# Fitting a nanobody to a mycobacterial formyltransferase

How can a binder cover greasy surfaces without stranding the polar groups beside them? That is the problem at this site on dTDP-4-amino-4,6-dideoxyglucose formyltransferase from Mycobacterium bovis, where helices and loops mix aromatic, aliphatic and charged side chains. Nothing here is measured: all structures and outcomes are computed predictions.

Target sequence: MTILILTDNVHAHALAVDLQARHGDMDVYQSPIGQLPGVPRCDVAERVAEIVERYDLVLSFHCKQRFPAALIDGVRCVNVHPGFNPYNRGWFPQVFSIIDGQKVGVTIHEIDDQLDHGPIIAQRECAIESWDSSGSVYARLMDIERELVLEHFDAIRDGSYTAKSPATEGNLNLKKDFEQLRRLDLNERGTFGHFLNRLRALTHDDFRNAWFVDASGRKVFVRVVLEPEKPAEA

Starting nanobody (VHH): QLQLVESGGGLVQAGGSLRLSCTASGSAYLMGWFRQGPGKEREFVAVINSSGDIIYYVDSVKGRFTISRDNAKNTLYLQMNSLKSEDTAVYYCAAGNDYDNMGLPYWGKGTRVTVSS

Folding the sequences together gives this model.
């Protein structure tokens, strides 16, 4: 059993190297657009035939390169996604779930031709608290992701799992949908809860995601700090 | 354009301790350590985000190494205890601010750690 792991995310890379050390017989690469120092690159669009011949399984751990149909058809491909498919599939699931109240979590699924769509191998929900931001949910998602992958790895490797398609198509968010959230319209009307959810969904550590334009034409970046009287138990 | 300067490397006996520092020219969301041993490829050691609520280590250093940062000084640390000969490497500081990819595109020139036994 030879496994290819592709990741462009340093948290997922940390997990991938631990899997490689524990189980052996796998190669860990980043895609052509990855930014991980010294990690070898693999362009899956240019190496389909080689990958299909050499590997029995391809694991996508937050890989930003789309897998071509020939790869998906030629070798078993499994994705690890920090969302609770089919809810808020695509980009930044925790952002959209803070806003709309849909479930977020981690989903391990077979790859088909649609983004975060294929049959589900395993899932685990992450609770969202009223004081959470995108950053705090993301931190818990990375911990859940590690736990879920390690728990299911033998079944994923061996193909001994039962994957099940979701009952609904759910919804899909693209990067442009996130970009539309970033600009705050000072004339927008809504409840205070609606605006708190928007602002905390856009708050992720020091990232300058949310902004408005003031009367003099300047961008003003917004982040919120939410502190519970007593921290929630995990 | 973020610049990173590592320091604190040196020669240390097996079982000893050493603390590495890395000063960044500005703030970064992700900071981490990679290392390259003799004749080996560069490998991941540890990563920490700006709030400190995401911290990961490669399994071989868990319990021995502690990553931390001082955001007011834009400085990353790696406390290395119970050092082993296999920890001998050039240690590289890396940093990133890429919300989309969670990558670490900036890196320093490294600091050498030699563990003798």

Numbering runs sequentially along each chain and follows no antibody scheme. Each mutant is made from the working design, the best binder so far.

## 1. M102L and P105Q

Binder Met102 lies against target Asn9 and Tyr138, and binder Pro105 against target Gln35. Which way does predicted affinity move with M102L and P105Q?

Downward, so the starting design stays. Leu102 keeps a backbone hydrogen bond to target Val10 but trades Asn9 for Phe207, while Gln105 still meets Gln35. Losing either methionine's flexibility or proline's rigidity could be responsible.

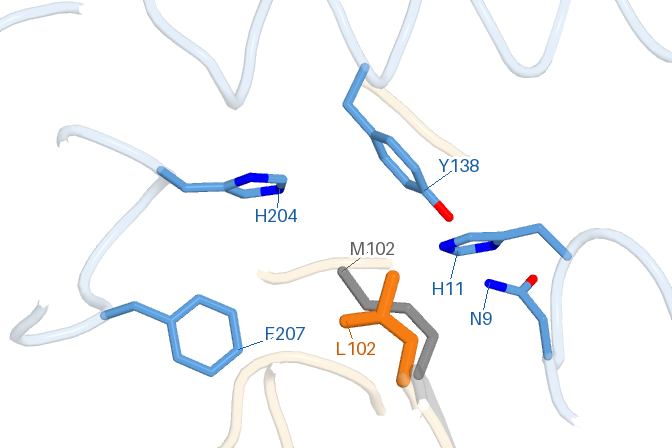
M102L near target Asn9, Tyr138 and Phe207, with the old side chain gray, the new one orange and target residues blue. Each close-up shows one of several predicted models, with close polar atoms joined by dashes; the text goes by what most predictions agree on, which may be fewer bonds.

## 2. Y56W and M102D

Binder Tyr56 hydrogen-bonds to target Met142 and Asp143, and Met102 touches target Asn9 and Tyr138. Are Y56W and M102D expected to increase affinity?

No change is expected, and neither is kept. Trp56 loses those bonds but reaches target Ala14 and Leu15, while Asp102 hydrogen-bonds to Asn9 and Tyr138. Gains and losses may cancel.

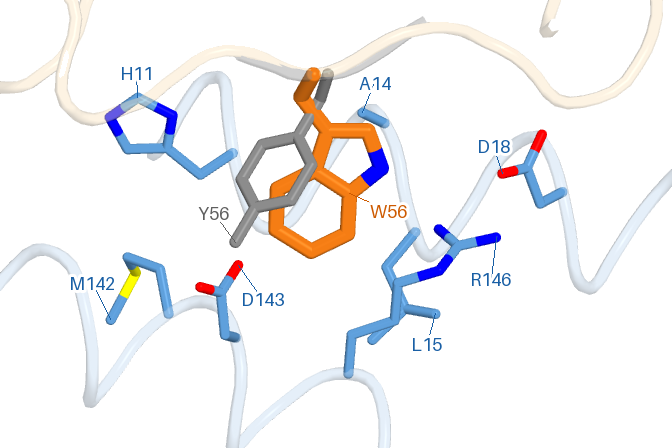
Y56W among target Ala14, Leu15, Met142 and Asp143.

## 3. M102D and P105D

Binder Met102 rests on target Asn9 and Tyr138, and Pro105 on target Gln35. What do M102D and P105D do to predicted affinity?

They lower it sharply and are discarded. The mutant cannot be placed reliably, so its contacts are unknown. Adding acids to a binder loop already carrying Asp98 and Asp100 may concentrate too much charge.

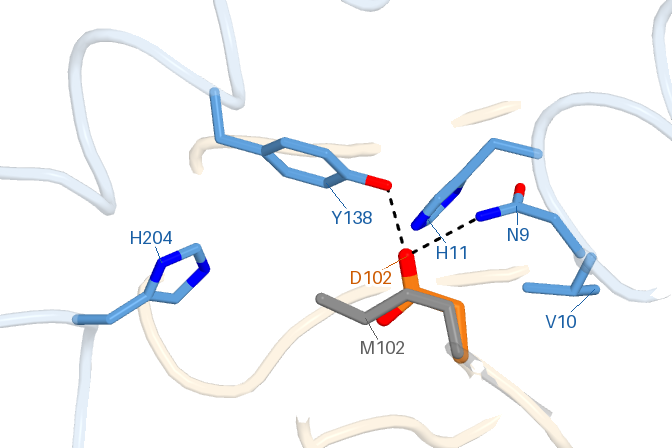
M102D beside target Asn9, Val10 and Tyr138.

## 4. I54L and P105D

Binder Ile54 sits against target His11, Tyr138 and Ala139, and Pro105 against target Gln35. How would I54L and P105D change the modelled interaction?

They likely wouldn't, and the working design stays. Leu54 additionally reaches target Met142, while Asp105 only grazes Gln35, possibly offsetting that gain. Each aspartate from the previous mutant is thus tolerated in another pairing.

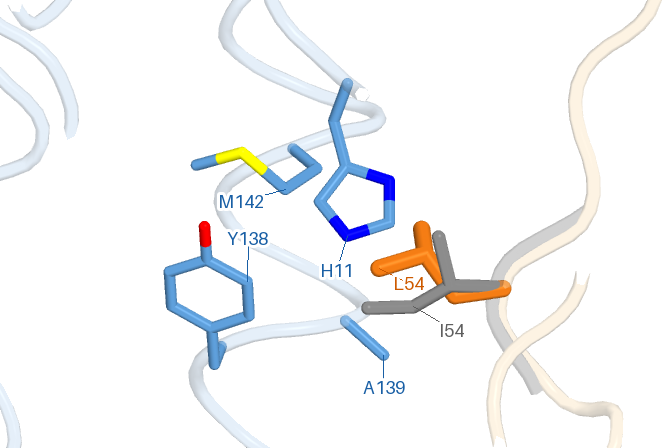
I54L among target His11, Tyr138, Ala139 and Met142.

## 5. Y99H and N101Y

Binder Tyr99 nestles among target Phe92, Phe178, His204 and Phe207, hydrogen-bonding to Ser134 and His204. Binder Asn101 skims the surface around target Lys64. Where does predicted affinity go with Y99H and N101Y?

It stays about level, and neither is adopted. His99 loses Phe178 and the hydrogen bonds, while Tyr101 leans on Lys64, perhaps compensating.

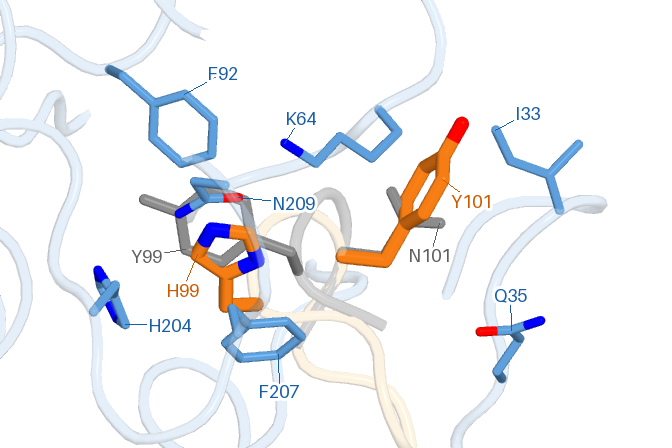
Y99H and N101Y with target Lys64, Phe92, His204 and Phe207.

## 6. L30Y and I54V

Binder Leu30 touches target Val10, and Ile54 touches target His11, Tyr138 and Ala139. Should L30Y and I54V increase affinity?

No; a large decrease is expected, and both are dropped. Tyr30 gains a hydrogen bond to His11, but the shorter Val54 loses Tyr138, and bonds around target Asp205 rearrange. Crowding by the ring or a gap beside the valine could explain the cost.

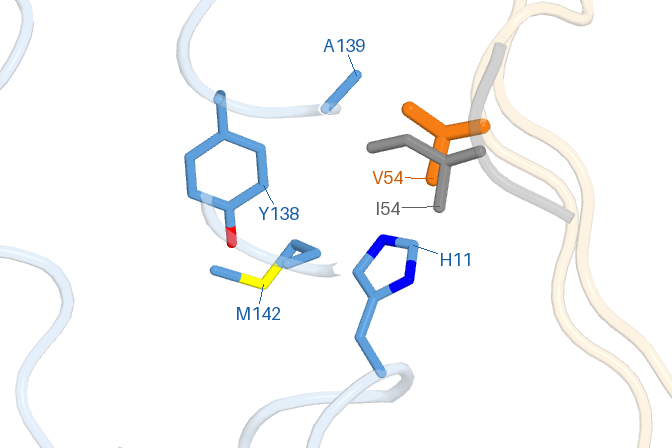
I54V beside target His11, Tyr138 and Ala139.

## 7. A94V and Y99S

Binder Ala94 scarcely reaches target Pro37, while Tyr99 occupies the target's aromatic cluster. What do A94V and Y99S do to computed affinity?

They lower it, so neither is kept. Val94 now meets Pro37, but Ser99 retains only target His204 and Phe207, without tyrosine's hydrogen bonds. Removing the ring probably costs more than the valine recovers.

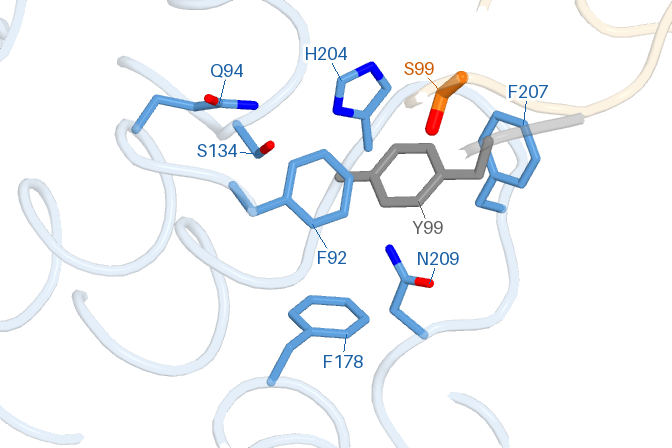
Y99S among target Phe92, Phe178, His204 and Phe207.

## 8. I54L and Y99F

Binder Ile54 contacts target His11, Tyr138 and Ala139, and Tyr99 hydrogen-bonds to target Ser134 and His204. How would I54L and Y99F change the modelled interaction?

They would strengthen it, and this mutant becomes the working design. Leu54 adds target Met142, while Phe99 gives up the hydrogen bonds but keeps its aromatic neighbors. Leucine may fit better, or phenylalanine may avoid the cost of pulling a hydroxyl out of water; neither effect is isolated.

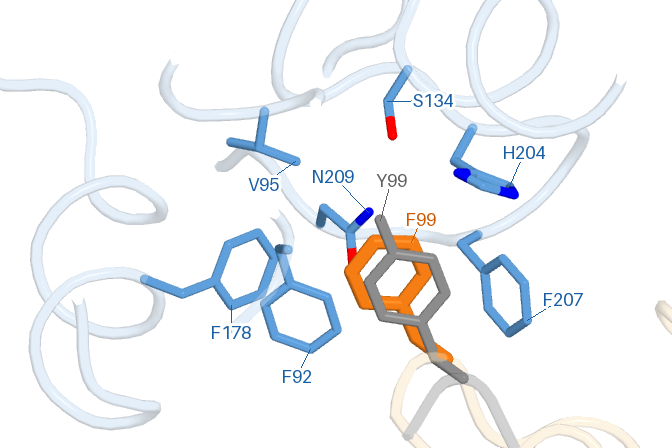
Y99F among target Phe92, Ser134, Phe178, His204 and Phe207.

## 9. D100K and M102E

Binder Asp100 forms a salt bridge with target Lys175, and Met102 lies on target Asn9 and Tyr138. Which way do D100K and M102E move predicted affinity?

Downward, and both are set aside. Lys100 puts a positive charge beside Lys175, while Glu102 hydrogen-bonds to Asn9 and Tyr138. Turning attraction into repulsion is a likely cause, though burying glutamate may also cost something.

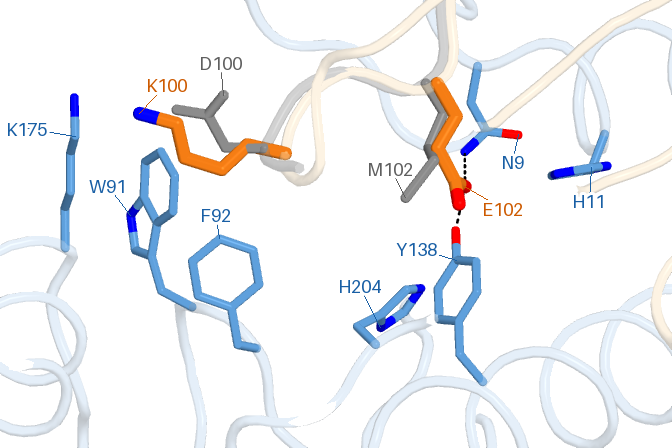
D100K and M102E with target Asn9, Trp91, Tyr138 and Lys175.

## 10. D98S and F99Y

Binder Asp98 brushes target Phe207, and Phe99 sits in the target's aromatic cluster. Are D98S and F99Y expected to increase affinity?

No; it should remain about the same, and the working design stands. Ser98 stays peripheral, while Tyr99 loses target Phe178 and hydrogen-bonds to target Asn209. A hydroxyl seems tolerable here, which cautions against crediting the earlier gain to Y99F alone.

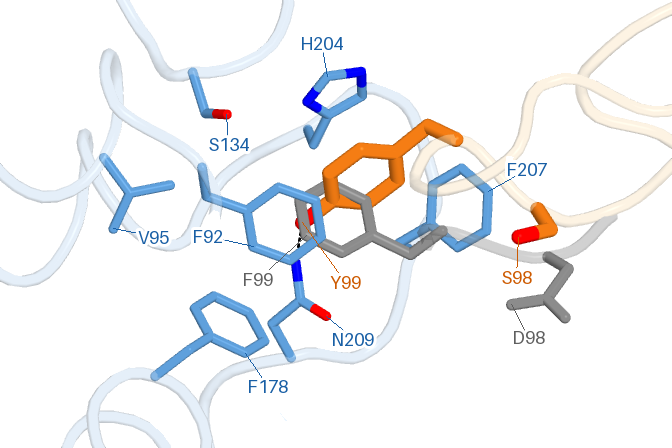
D98S and F99Y near target Phe178, Phe207 and Asn209.

## 11. V47Y and D53M

Binder Val47 touches target Val10, and binder Asp53 touches target Ala139. What do V47Y and D53M do to predicted affinity?

They probably lower it, and neither is retained. Tyr47 adds a hydrogen bond to target His11, Met53 shifts to target Ser136, and binder Phe44 loses target His13. The bulky tyrosine may disturb nearby packing.

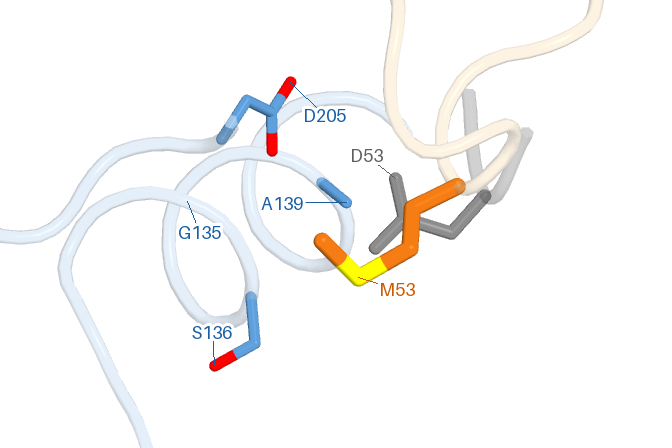
D53M near target Ser136, Ala139 and Asp205.

## 12. M102G and P105D

Binder Met102 covers target Asn9 and Tyr138, while Pro105 meets target Gln35. How would M102G and P105D change the modelled interaction?

They would weaken it greatly, and both are rejected. No trustworthy arrangement of the complex emerges. Introducing glycine while removing proline may leave the loop too floppy, besides sacrificing methionine's packing.

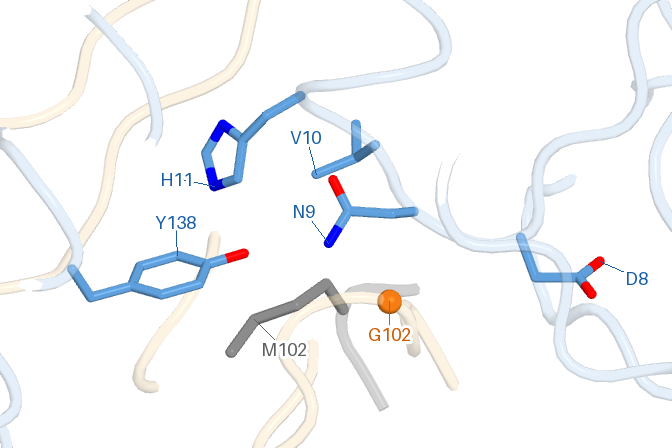
M102G beside target Asn9, Val10, His11 and Tyr138.

## 13. Y29V and N101S

Binder Tyr29 hydrogen-bonds to target His204 and lies along Asp205 and Phe207. Binder Asn101 now hydrogen-bonds to target Gln35. In which direction do Y29V and N101S take predicted affinity?

Upward, and both enter the working design. Those bonds disappear, but Val29 settles against target Asp205, Asp206 and Phe207. Binder Asn49 gains a bond to Asp205, and binder Ser50 switches to Asp206. Smaller side chains may let the binder sit better against this acidic loop.

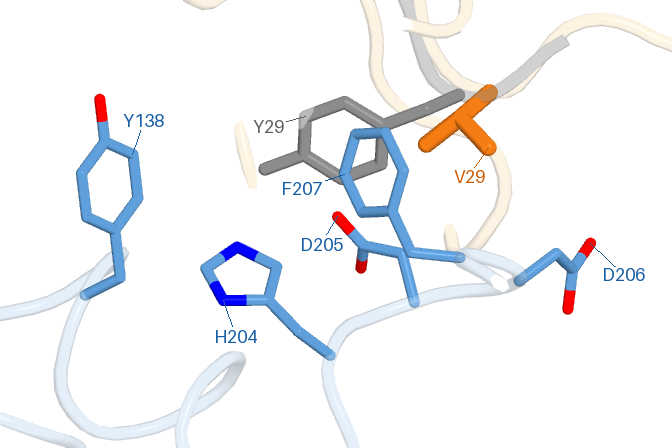
Y29V beside target His204, Asp205, Asp206 and Phe207.

## 14. F99Y and G103L

Binder Phe99 contacts the target's aromatic cluster and Asn209, while binder Gly103 lightly meets target Asp8, Gln35 and Leu36. Should F99Y and G103L increase affinity?

No; a steep fall is expected, so neither is kept. Tyr99 hydrogen-bonds to Asn209, and Leu103 presses on Asp8 and Gln35, while contacts with target Asp206 are lost. Since F99Y is tolerated alongside D98S, suspicion falls on leucine, which may distort a loop that depends on glycine.

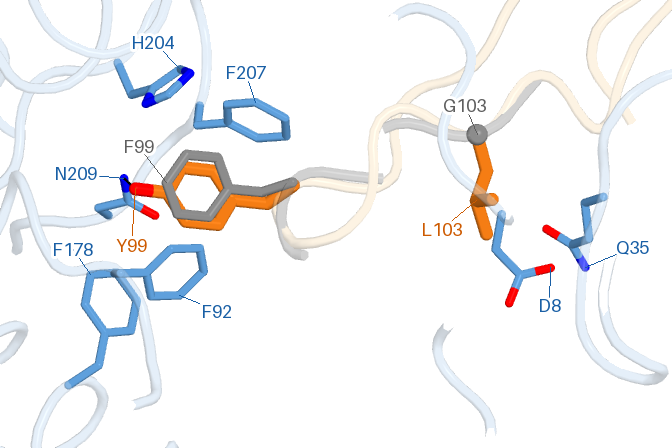
F99Y and G103L with target Asp8, Gln35, Phe92 and Asn209.

## 15. L30N and S51N

Binder Leu30 now rests on target His11, and binder Ser51 hydrogen-bonds to target Asp205. What do L30N and S51N do to computed affinity?

They raise it, and both are carried forward. Asn30 makes little contact, while Asn51 keeps the hydrogen bond and also lies against Asp205. Binder Ser101 gains a backbone hydrogen bond to target Asn9. A closer fit at Asp205 or relief near His11 could account for the gain.

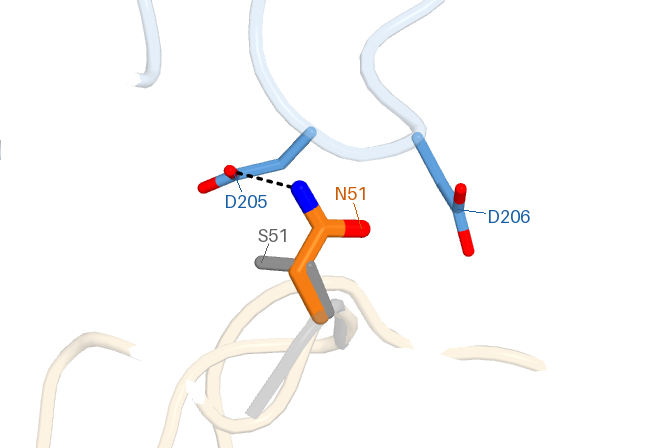
S51N beside target Asp205 and Asp206.

## 16. N30Q and V47Y

Binder Asn30 hardly touches target His11 and Phe207, and binder Val47 sits on target Val10. How would N30Q and V47Y change the modelled interaction?

They would weaken it severely, so the working design stays. Gln30 reaches Phe207 and Tyr47 reaches His11, but binder Val29 and Asn51 lose their hold on target Asp205. The extra bulk may lever the binder away from that loop.

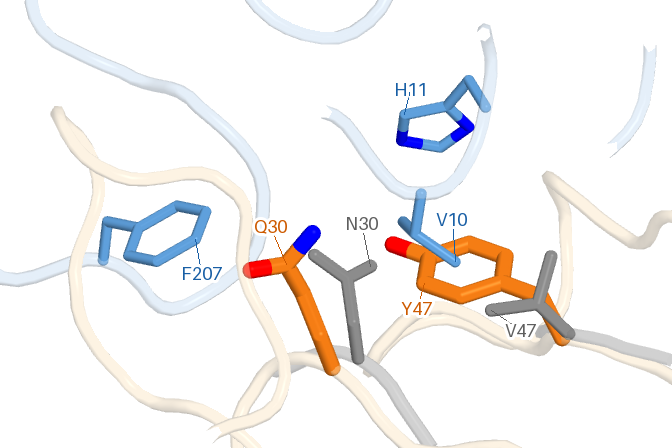
N30Q and V47Y with target Val10, His11 and Phe207.

## 17. F99L and M102G

Binder Phe99 fills the target's aromatic cluster, and Met102 now spans target Asn9, His11, Tyr138, His204 and Phe207. Which way does predicted affinity move with F99L and M102G?

Downward, and neither is adopted. Leu99 loses target Phe178 and Asn209, while Gly102 keeps only the backbone bond to target Val10. Both substitutions probably leave space unfilled.

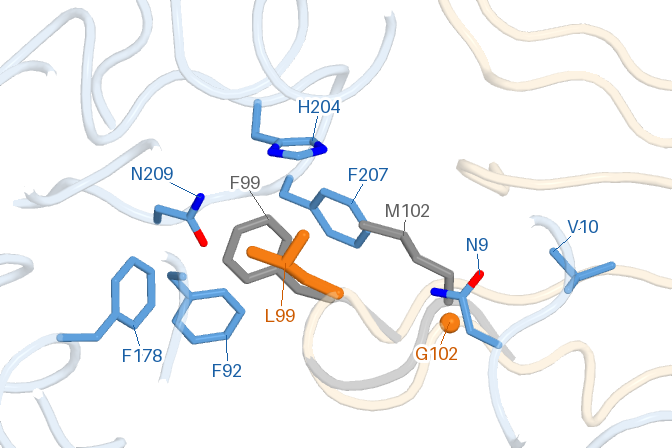
F99L and M102G with target Val10, Phe92, Phe178 and Phe207.

## What does this target want from a binder?

The best design is mutant 15, carrying Y29V, L30N, S51N, I54L, Y99F and N101S. It is predicted to bind far better than the start, with a confidently modelled interface.

Final sequence: QLQLVESGGGLVQAGGSLRLSCTASGSAVNMGWFRQGPGKEREFVAVINSNGDLIYYVDSVKGRFTISRDNAKNTLYLQMNSLKSEDTAVYYCAAGNDFDSMGLPYWGKGTRVTVSS

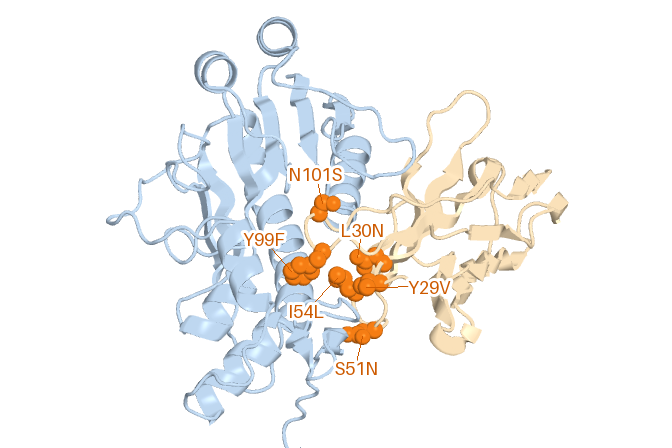
The final complex, with the target pale blue, the binder pale orange and side chains that differ from the start as orange spheres.

Because substitutions come in pairs, preferences at single positions are inferences. The predictions favor a hydrophobic center: an aromatic ring at binder position 99 among target Phe92, Phe178, His204 and Phe207, a flexible methionine at 102 against target Tyr138, and leucine at 54 reaching target Met142. Binder Phe44, Val47, Leu104 and Trp107 cover the patch around target Val10 and Pro37.

Around that center, they favor matched polar groups. Binder Asn49, Ser50 and Asn51 hydrogen-bond to target Asp205 and Asp206, binder Tyr56 bonds to target Asp143, and binder Asp100 pairs with target Lys175. Compact side chains suit binder positions 29, 30 and 101.

The predictions disfavor mutants that add bulk at binder positions 30, 47 or 103, remove the ring at 99, put a positive charge at 100, or replace Met102 and Pro105 together. An extra contact appears to help only when the rest of the interface can stay seated.